Side-chain edits in a nanobody designed against ribosome-binding factor A

The starting design was a nanobody (VHH) of 119 residues, modelled against bacterial ribosome-binding factor A. All structures and binding outcomes described here were computed predictions, not measurements. Residues are numbered sequentially along each chain, not by an antibody numbering scheme.

Target sequence: MPKEYSRSQRVVEQIRRELAELIRLEVKDPRVGFITLTDVEISPDYAHAKVFFTSMTGEESVPEILQGLRRASGFLRRELGRRVRIHTTPELHFHYDRSVEEGSRLSRLIDDAVREDEIRHRDDDN

Starting design: EVQLVESGGGVVQPGGSLRLSCAASGSVSSINNMAWYRQAPGKQRELVALINFIGNTWSADSVKGRFTISRVNAKDTVYLQMNSLRPEDTALYYCYMQQFRGLPVTGYWGQGTLVTVSS

Structure prediction before any mutation:
């Protein structure tokens, strides 16, 4: 029997998608202009959402980014409520996701090592 | 999936100008941030400039005032206008674009276009 998404999983995925689109298109504050959402976790009662992000401009810009996100949170929550039909629209709590930046650095190191190995294999005595 | 094609690199004298361009093709939808990175021989790749979907920009201190990033959303194309070029700007320049299809977003890199600043 195929597994179905639970109703809560569908709502969480919709919240993730709509919130990312709002930040991409509707938040005009330049302090938040270059963040990328990495995950959204919703409390069981839907009252609170943890919104994880990373920044292309690096960790030193995080205090400024958080300031802009706090100023935008009322707007984001309101627009989220209009786009997602849910019983309770959660309060948004933003958290910097250092783990994605660490993983991206490791992935680049692995990709570089693989590329070097492929070059060596290309130079094999055929 | 998305492919990026850069152009505009070349050899130029100090004080000169170049304009880089990079166009996305393939399954192009929901392109978010666009950026230029560069990598000089023996150095780590560094972010040079960023532009988001609504047009806000960021530039590294080393190029601020000399380089201007811009984009045309209808063409999924990003540009880097490089003025007052210096020998230390010599590098392989990479286009980078993020596509949003859900979380996490997907990043794409171009092949690189070489910029050489020498007399």
């Amino acid at each position: 029997m195929p597994k179905e998404y639970s109703r809560s999983q569908r709502v969480v995925e919709q919240i993730r998608r709509e919130l990312a689109e709002l930040i991409r298109l509707e938040v005009k504050d330049p302090r938040v202009g270059f963040i990328t959402l990495t995950d959204v976790e919703i409390s069981p009662d839907y009252a609170h959402a943890k919104v994880f992000f990373t920044s292309m401009t690096g960790e030193e810009s995080v205090p400024e980014i958080l300031q802009g996100l706090r100023r935008a949170s009322g707007f984001l929550r309101r627009e989220l409520g209009r786009r997602v039909r849910i019983h309770t629209t959660p309060e948004l709590h933003f958290h910097y996701d250092r783990s994605v930046e660490e993983g991206s650095r490791l992935s680049r190191l692995i990709d570089d090592a693989v590329r070097e190995d492929e070059i060596r294999h290309r130079d094999d005595d055929n | 999936e998305v492919q990026l094609v850069e152009s505009g690199g070349g050899v130029v004298q100090p004080g000169g100008s170049l304009r880089l361009s990079c166009a996305a093709s393939g399954s192009v939808s929901s392109i978010n941030n666009m950026a230029w990175y560069r990598q000089a021989p023996g150095k780590q790749r560094e972010l040079v400039a960023l532009i988001n979907f609504i047009g806000n920009t960021w530039s590294a201190d080393s190029v601020k005032g000399r380089f201007t990033i811009s984009r045309v959303n209808a063409k999924d194309t990003v540009y880097l206008q490089m003025n007052s070029l210096r020998p230390e700007d010599t590098a392989l320049y990479y286009c980078y674009m993020q596509q949003f299809r859900g979380l996490p977003v997907t990043g794409y890199w171009g092949q690189g276009t070489l910029v050489t600043v020498s007399s």

The nanobody sat across a helix, a strand and neighbouring loops of the target. In CDR1, Ile31 made a backbone hydrogen bond to target Arg24, Asn32 lay against the same arginine, and Asn33 touched target Met56. In CDR2, Leu50, Asn52 and Trp58 gathered around target Phe34, while Phe53 and Ile54 met target Leu25. In CDR3, Tyr96 reached target Met56, Gln98 and Val105 met target Thr36, Phe100 rested on target Ala20, and Leu103 lay against target Arg16, Leu37 and Thr38. Every edit below was made in the binder.

1. Pro104Asp replaced a CDR3 proline that had no persistent contact with the target. The variant was predicted to bind more tightly than the starting design and became the best design so far. Asp104 made no lasting contact either, but the interface shifted elsewhere. Ile31 gained target Leu25 and Gln98 gained target Met56, while Asn32 and Phe53 left target Arg24 and Asn33 drew back from Met56. Removing the proline's backbone constraint may have let the loop settle differently, although the contacts did not explain the gain.

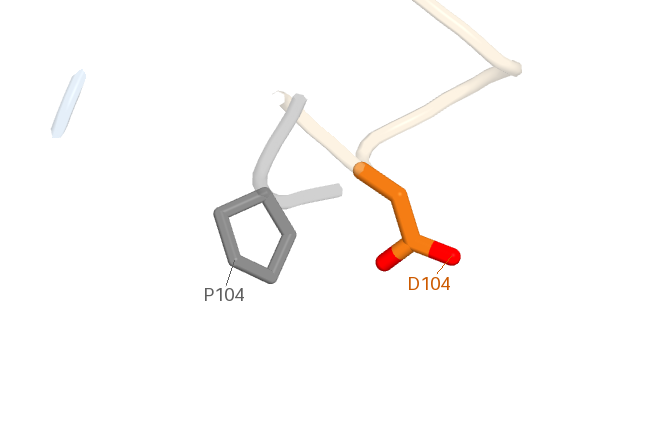
Pro104Asp, with the old binder laid onto the new pose; close-ups show the old side chain in gray, the new one in orange and target residues in blue, though none is near enough to be drawn here. These views use one predicted model apiece and draw its polar contacts as dashes; a bond that most other predictions lack is treated as absent in the text.

2. Leu50Asn changed a CDR2 leucine that lay against target Phe34 and Met56. After this edit, the binder showed a loss in predicted affinity relative to the best design so far. Asn50 kept Phe34 but lost Met56. Asn32 and Asn33 recovered their earlier contacts and Asn56 reached Phe34, while Ile31 left target Leu25. A polar amide was probably a poor substitute for leucine between two hydrophobic side chains.

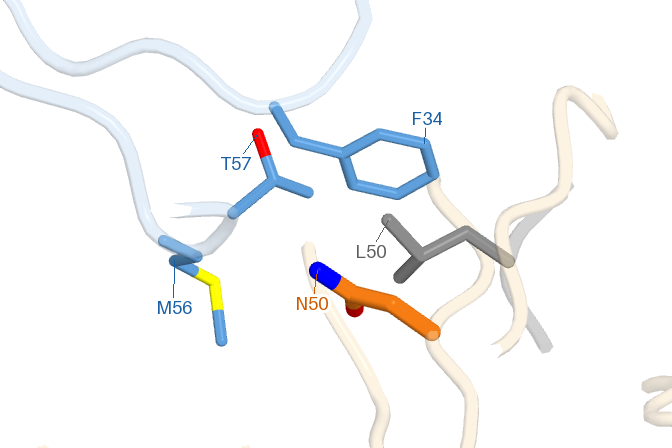
Leu50Asn with target Phe34, Met56 and Thr57.

3. Ala35Trp enlarged a CDR1 residue that only grazed target Met56. The binder bearing it was predicted to underperform the best design so far by a wide margin. No reliable pose emerged, so new contacts could not be assigned. The likeliest explanation was that an indole ring did not fit where a methyl group had sat.

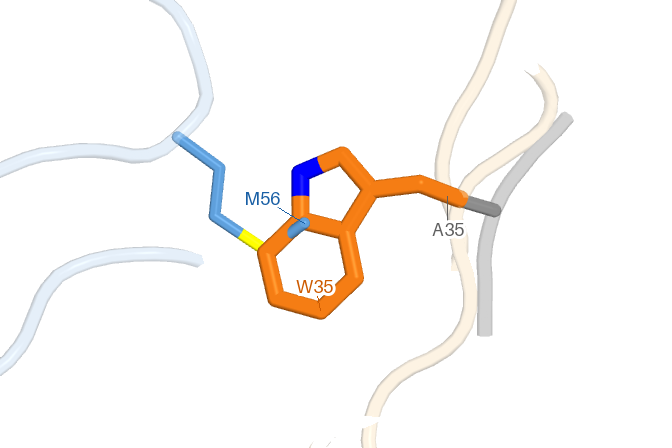
Ala35Trp with target Met56, the variant laid onto the earlier design's pose.

4. Leu50Glu put an acidic side chain in place of the CDR2 leucine contacting target Phe34 and Met56. The computed outcome for binding was a steep decline, and the complex could not be modelled with confidence. A carboxylate is costly to strip of water, and neither target residue offered a compensating charge, which may explain why it fared worse than asparagine.

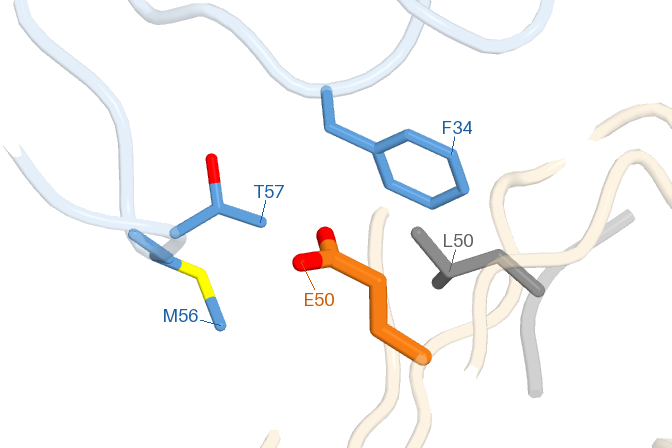
Leu50Glu with target Phe34, Met56 and Thr57.

5. Tyr96Asn removed a CDR3 aromatic ring that rested on target Met56. The edit left predicted affinity about level with the best design so far and was not kept. Asn96 made only glancing contact with the methionine, suggesting that the ring had contributed little.

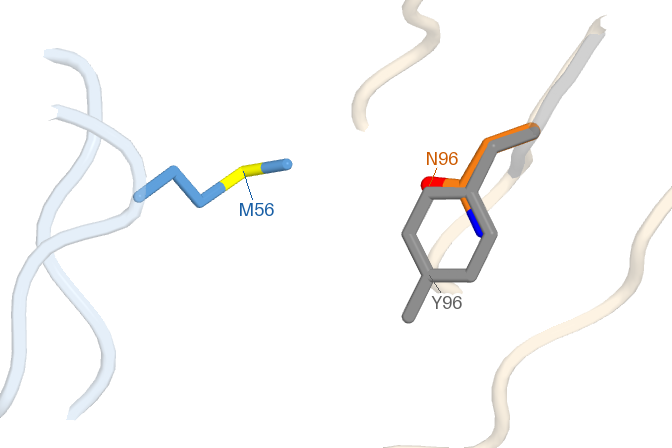
Tyr96Asn with target Met56, the old binder laid onto the new pose.

6. Asn33Ile and Asn52Ile were made together. Asn33, in CDR1, lightly touched target Gly33, Phe34 and Met56, while Asn52, in CDR2, hydrogen-bonded to the backbone of Gly33 and lay against Phe34. The variant was predicted to bind far more loosely than the best design so far, and it had no dependable pose. An isoleucine side chain could not have supplied the hydrogen bond at position 52, and its branching close to the backbone may have been awkward at either site. The two effects could not be separated.

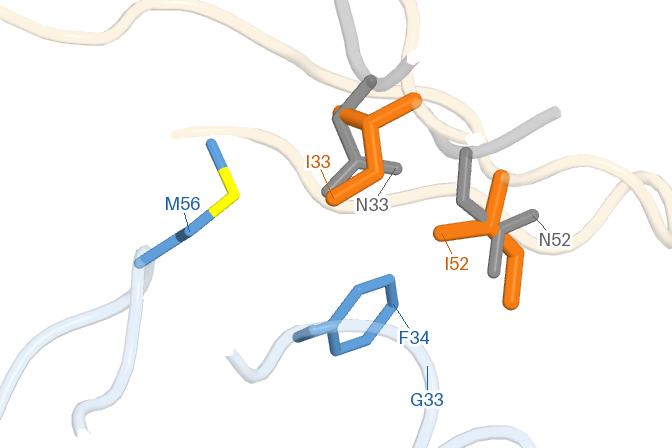
Asn52Ile and Asn33Ile with target Gly33, Phe34 and Met56.

7. Asn33Leu was paired with Phe100Trp. Asn33 skimmed target Gly33, Phe34 and Met56, and Phe100 of CDR3 by then rested on target Arg24. After these edits, the binder showed a large loss in predicted affinity relative to the best design so far. Its placement on the target was again uncertain. Tryptophan may have been too bulky beside the target helix, or leucine may have had the wrong shape for position 33, but neither was tested alone.

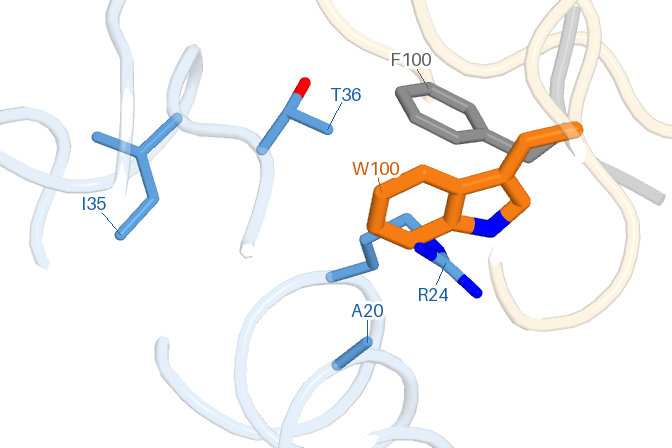
Phe100Trp with target Ala20, Arg24, Ile35 and Thr36, the variant laid onto the earlier design's pose.

8. Phe53Leu and Phe100Gln replaced two aromatic residues. Phe53, in CDR2, hardly reached target Leu25, whereas Phe100 lay against target Arg24. The binder bearing both edits was predicted to outperform the best design so far and took its place, retaining Asp104. Leu53 settled against Leu25, and Gln100 lightly touched target Ala20, Arg24 and Thr36. Asn32 regained Arg24, Asn33 regained target Met56 and Ile54 met target Lys28, while Ile31 lost Leu25 and Gln98 lost Met56. Smaller, more flexible side chains may have let the loops seat more comfortably, but neither edit could be credited individually.

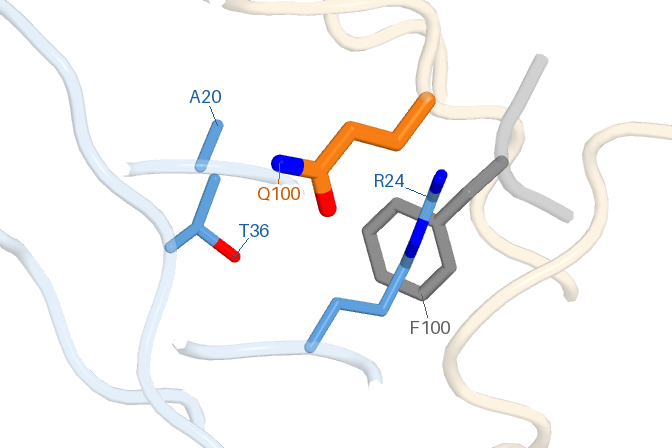
Phe100Gln with target Ala20, Arg24 and Thr36.

9. Thr57Met lengthened a CDR2 residue that just brushed target Phe34. The computed outcome for binding was essentially no change, and the threonine was retained. Met57 touched Phe34 no more closely, although neighbouring Asn56 came to lie against it. The position seemed too peripheral for a longer hydrophobic side chain to help.

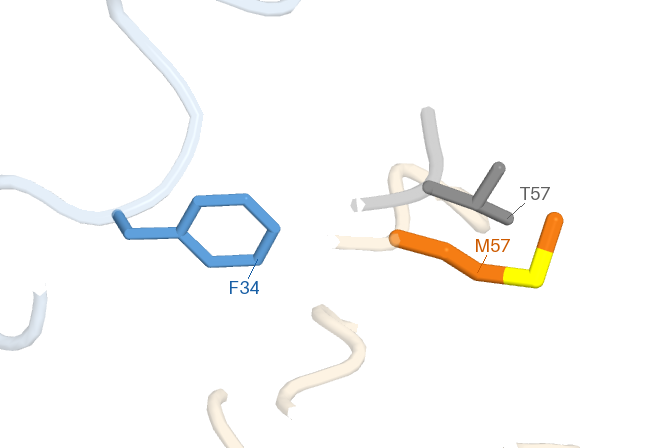
Thr57Met with target Phe34.

10. Leu50Phe and Leu103Ile altered two leucines, the first in CDR2 against target Phe34 and Met56, the second in CDR3 against target Arg16 and Leu37. Together the edits severely compromised predicted affinity, and no trustworthy pose was obtained. Both preserved hydrophobic character, so shape was the more plausible problem. The ring may have crowded position 50, or the shifted branch may have disturbed position 103; the variant did not distinguish between these possibilities.

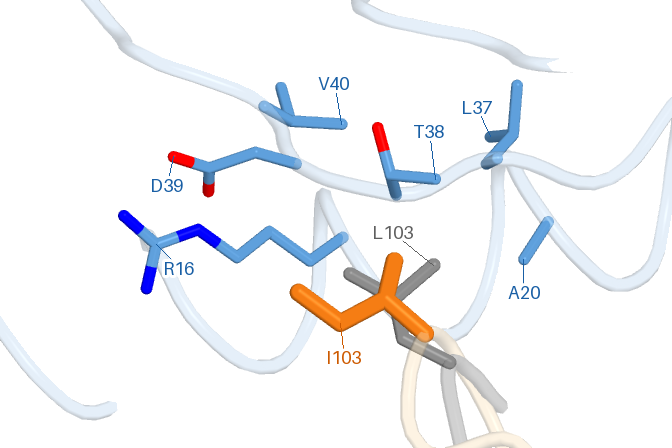
Leu103Ile with target Arg16, Ala20, Leu37, Thr38, Asp39 and Val40.

11. Tyr96Glu introduced a charge in place of the CDR3 tyrosine on target Met56. The variant was predicted to bind much like the best design so far and was not carried forward. Glu96 only grazed Met56, while Gln98 moved against that residue and Asn56 met target Phe34. Since asparagine had also been tolerated, position 96 appeared to depend on neither aromatic packing nor a neutral side chain.

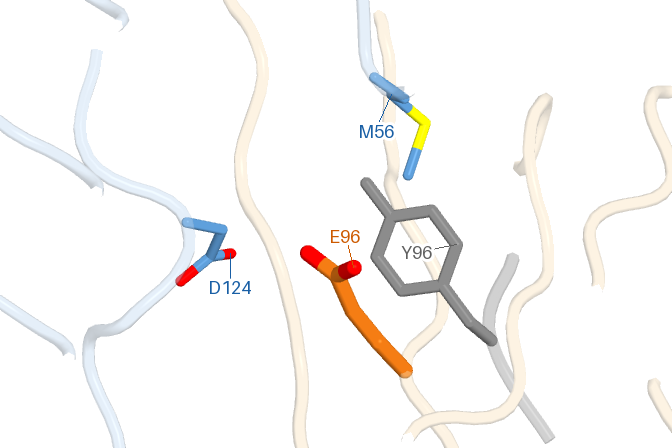
Tyr96Glu with target Met56 and Asp124.

12. Val105Gln made a CDR3 residue lying on target Thr36 longer and polar. After the edit, the binder showed approximate parity in predicted affinity with the best design so far, so the valine stayed. Gln105 preserved the contact with Thr36, while Asn56 lost target Pro30. Threonine has both a methyl and a hydroxyl group, which may have made either partner acceptable.

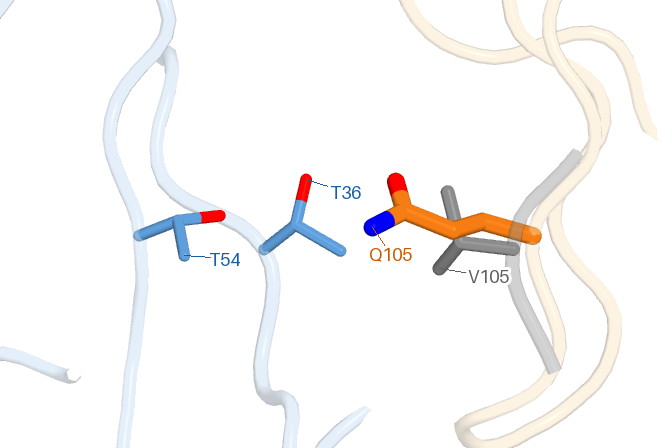
Val105Gln with target Thr36 and Thr54.

13. Leu50Glu was made again, now in the design carrying Leu53 and Gln100, where the leucine still contacted target Phe34 and Met56. The binder bearing it was predicted to fall far short of the best design so far. This time a pose was obtained, with Glu50 against both target residues and binder Leu47 newly touching target Thr57. Preserving the contacts was thus not enough, probably because a charge now sat against a nonpolar surface.

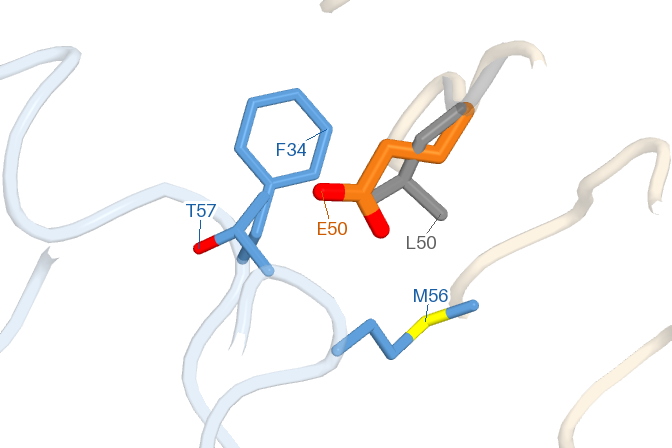
Leu50Glu with target Phe34, Met56 and Thr57, the old binder laid onto the new pose.

14. Asn32Glu was combined with Gly102Ile. Asn32, in CDR1, lay against target Arg24, and Gly102, in CDR3, scarcely touched target Ala20. The computed outcome for binding was a decline from the best design so far. Glu32 nevertheless formed a salt bridge with Arg24, and Ile102 reached target Arg17. Meanwhile, Leu53 lost target Leu25 and Ile54 lost target Lys28. The new interactions may have come at the expense of CDR2 packing, or the loop may have needed glycine's flexibility; neither edit was isolated.

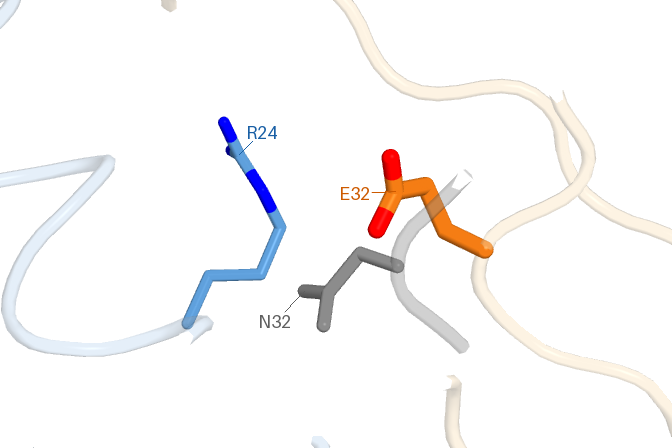
Asn32Glu with target Arg24.

15. Asn33Phe placed an aromatic ring at the CDR1 position that touched target Met56. The edit boosted predicted affinity over the best design so far and was kept. Phe33 lay against both Phe34 and Met56 of the target. Ile31 regained its backbone hydrogen bond to target Arg24, Asn32 formed a hydrogen bond to the backbone of target Ile35, and Asn56 met Phe34. The flat ring probably covered the hydrophobic patch better than the amide had. Isoleucine and leucine had been tried here only alongside other edits, so whether aromaticity was essential remained open.

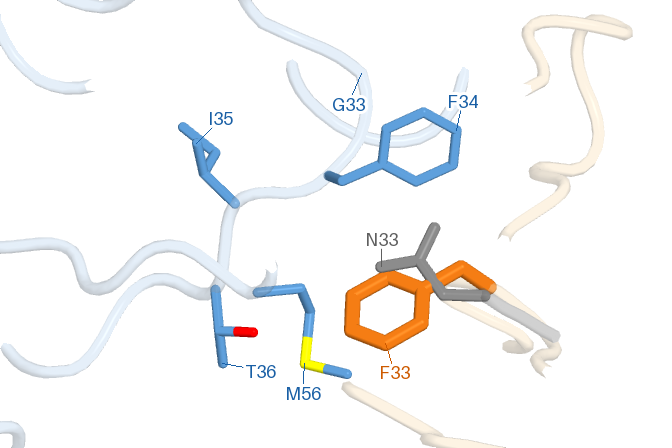
Asn33Phe with target Gly33, Phe34, Ile35, Thr36 and Met56.

This last variant was the overall best, carrying Asn33Phe, Phe53Leu, Phe100Gln and Pro104Asp. It was predicted to bind far better than the starting design, and its interface was modelled with confidence.

Final design: EVQLVESGGGVVQPGGSLRLSCAASGSVSSINFMAWYRQAPGKQRELVALINLIGNTWSADSVKGRFTISRVNAKDTVYLQMNSLRPEDTALYYCYMQQQRGLDVTGYWGQGTLVTVSS

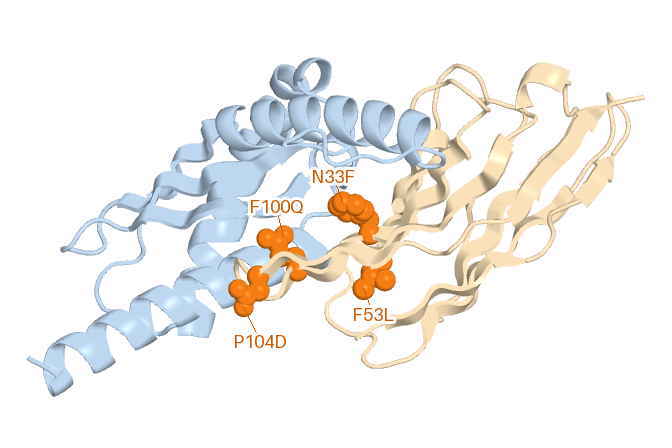
The final complex, with the target in pale blue, the binder in pale orange and side chains that differ from the starting design as orange spheres.

The predictions favored, above all, well-fitted hydrophobic cover for target Phe34 and Met56. Binder Phe33 and Leu50 supplied it, with Trp58 on Phe34 and framework Tyr37 on Met56. Leu53 and Ile54 gave aliphatic contact with target Leu25, and Leu103 lay against target Arg16, Leu37 and Asp39.

Around this packing, the favored design used neutral amides for hydrogen bonds. Asn32, Asn52 and Gln100 bonded to the target backbone at Ile35, Gly33 and Leu37, respectively, and Gln98 bonded to target Thr36, although none was tested individually. Aspartate was favored over proline at binder position 104 despite making no steady contact, while positions 57, 96 and 105 tolerated the substitutions tried without gaining from them.

The predictions argued most clearly against a polar or acidic residue at binder position 50 and against tryptophan at position 35. More tentatively, because the edits came in pairs, they discouraged removing the amide at 52, enlarging 50 or 100, reshaping 103, or gaining a salt bridge to target Arg24 while losing the CDR2 contacts with target Leu25 and Lys28.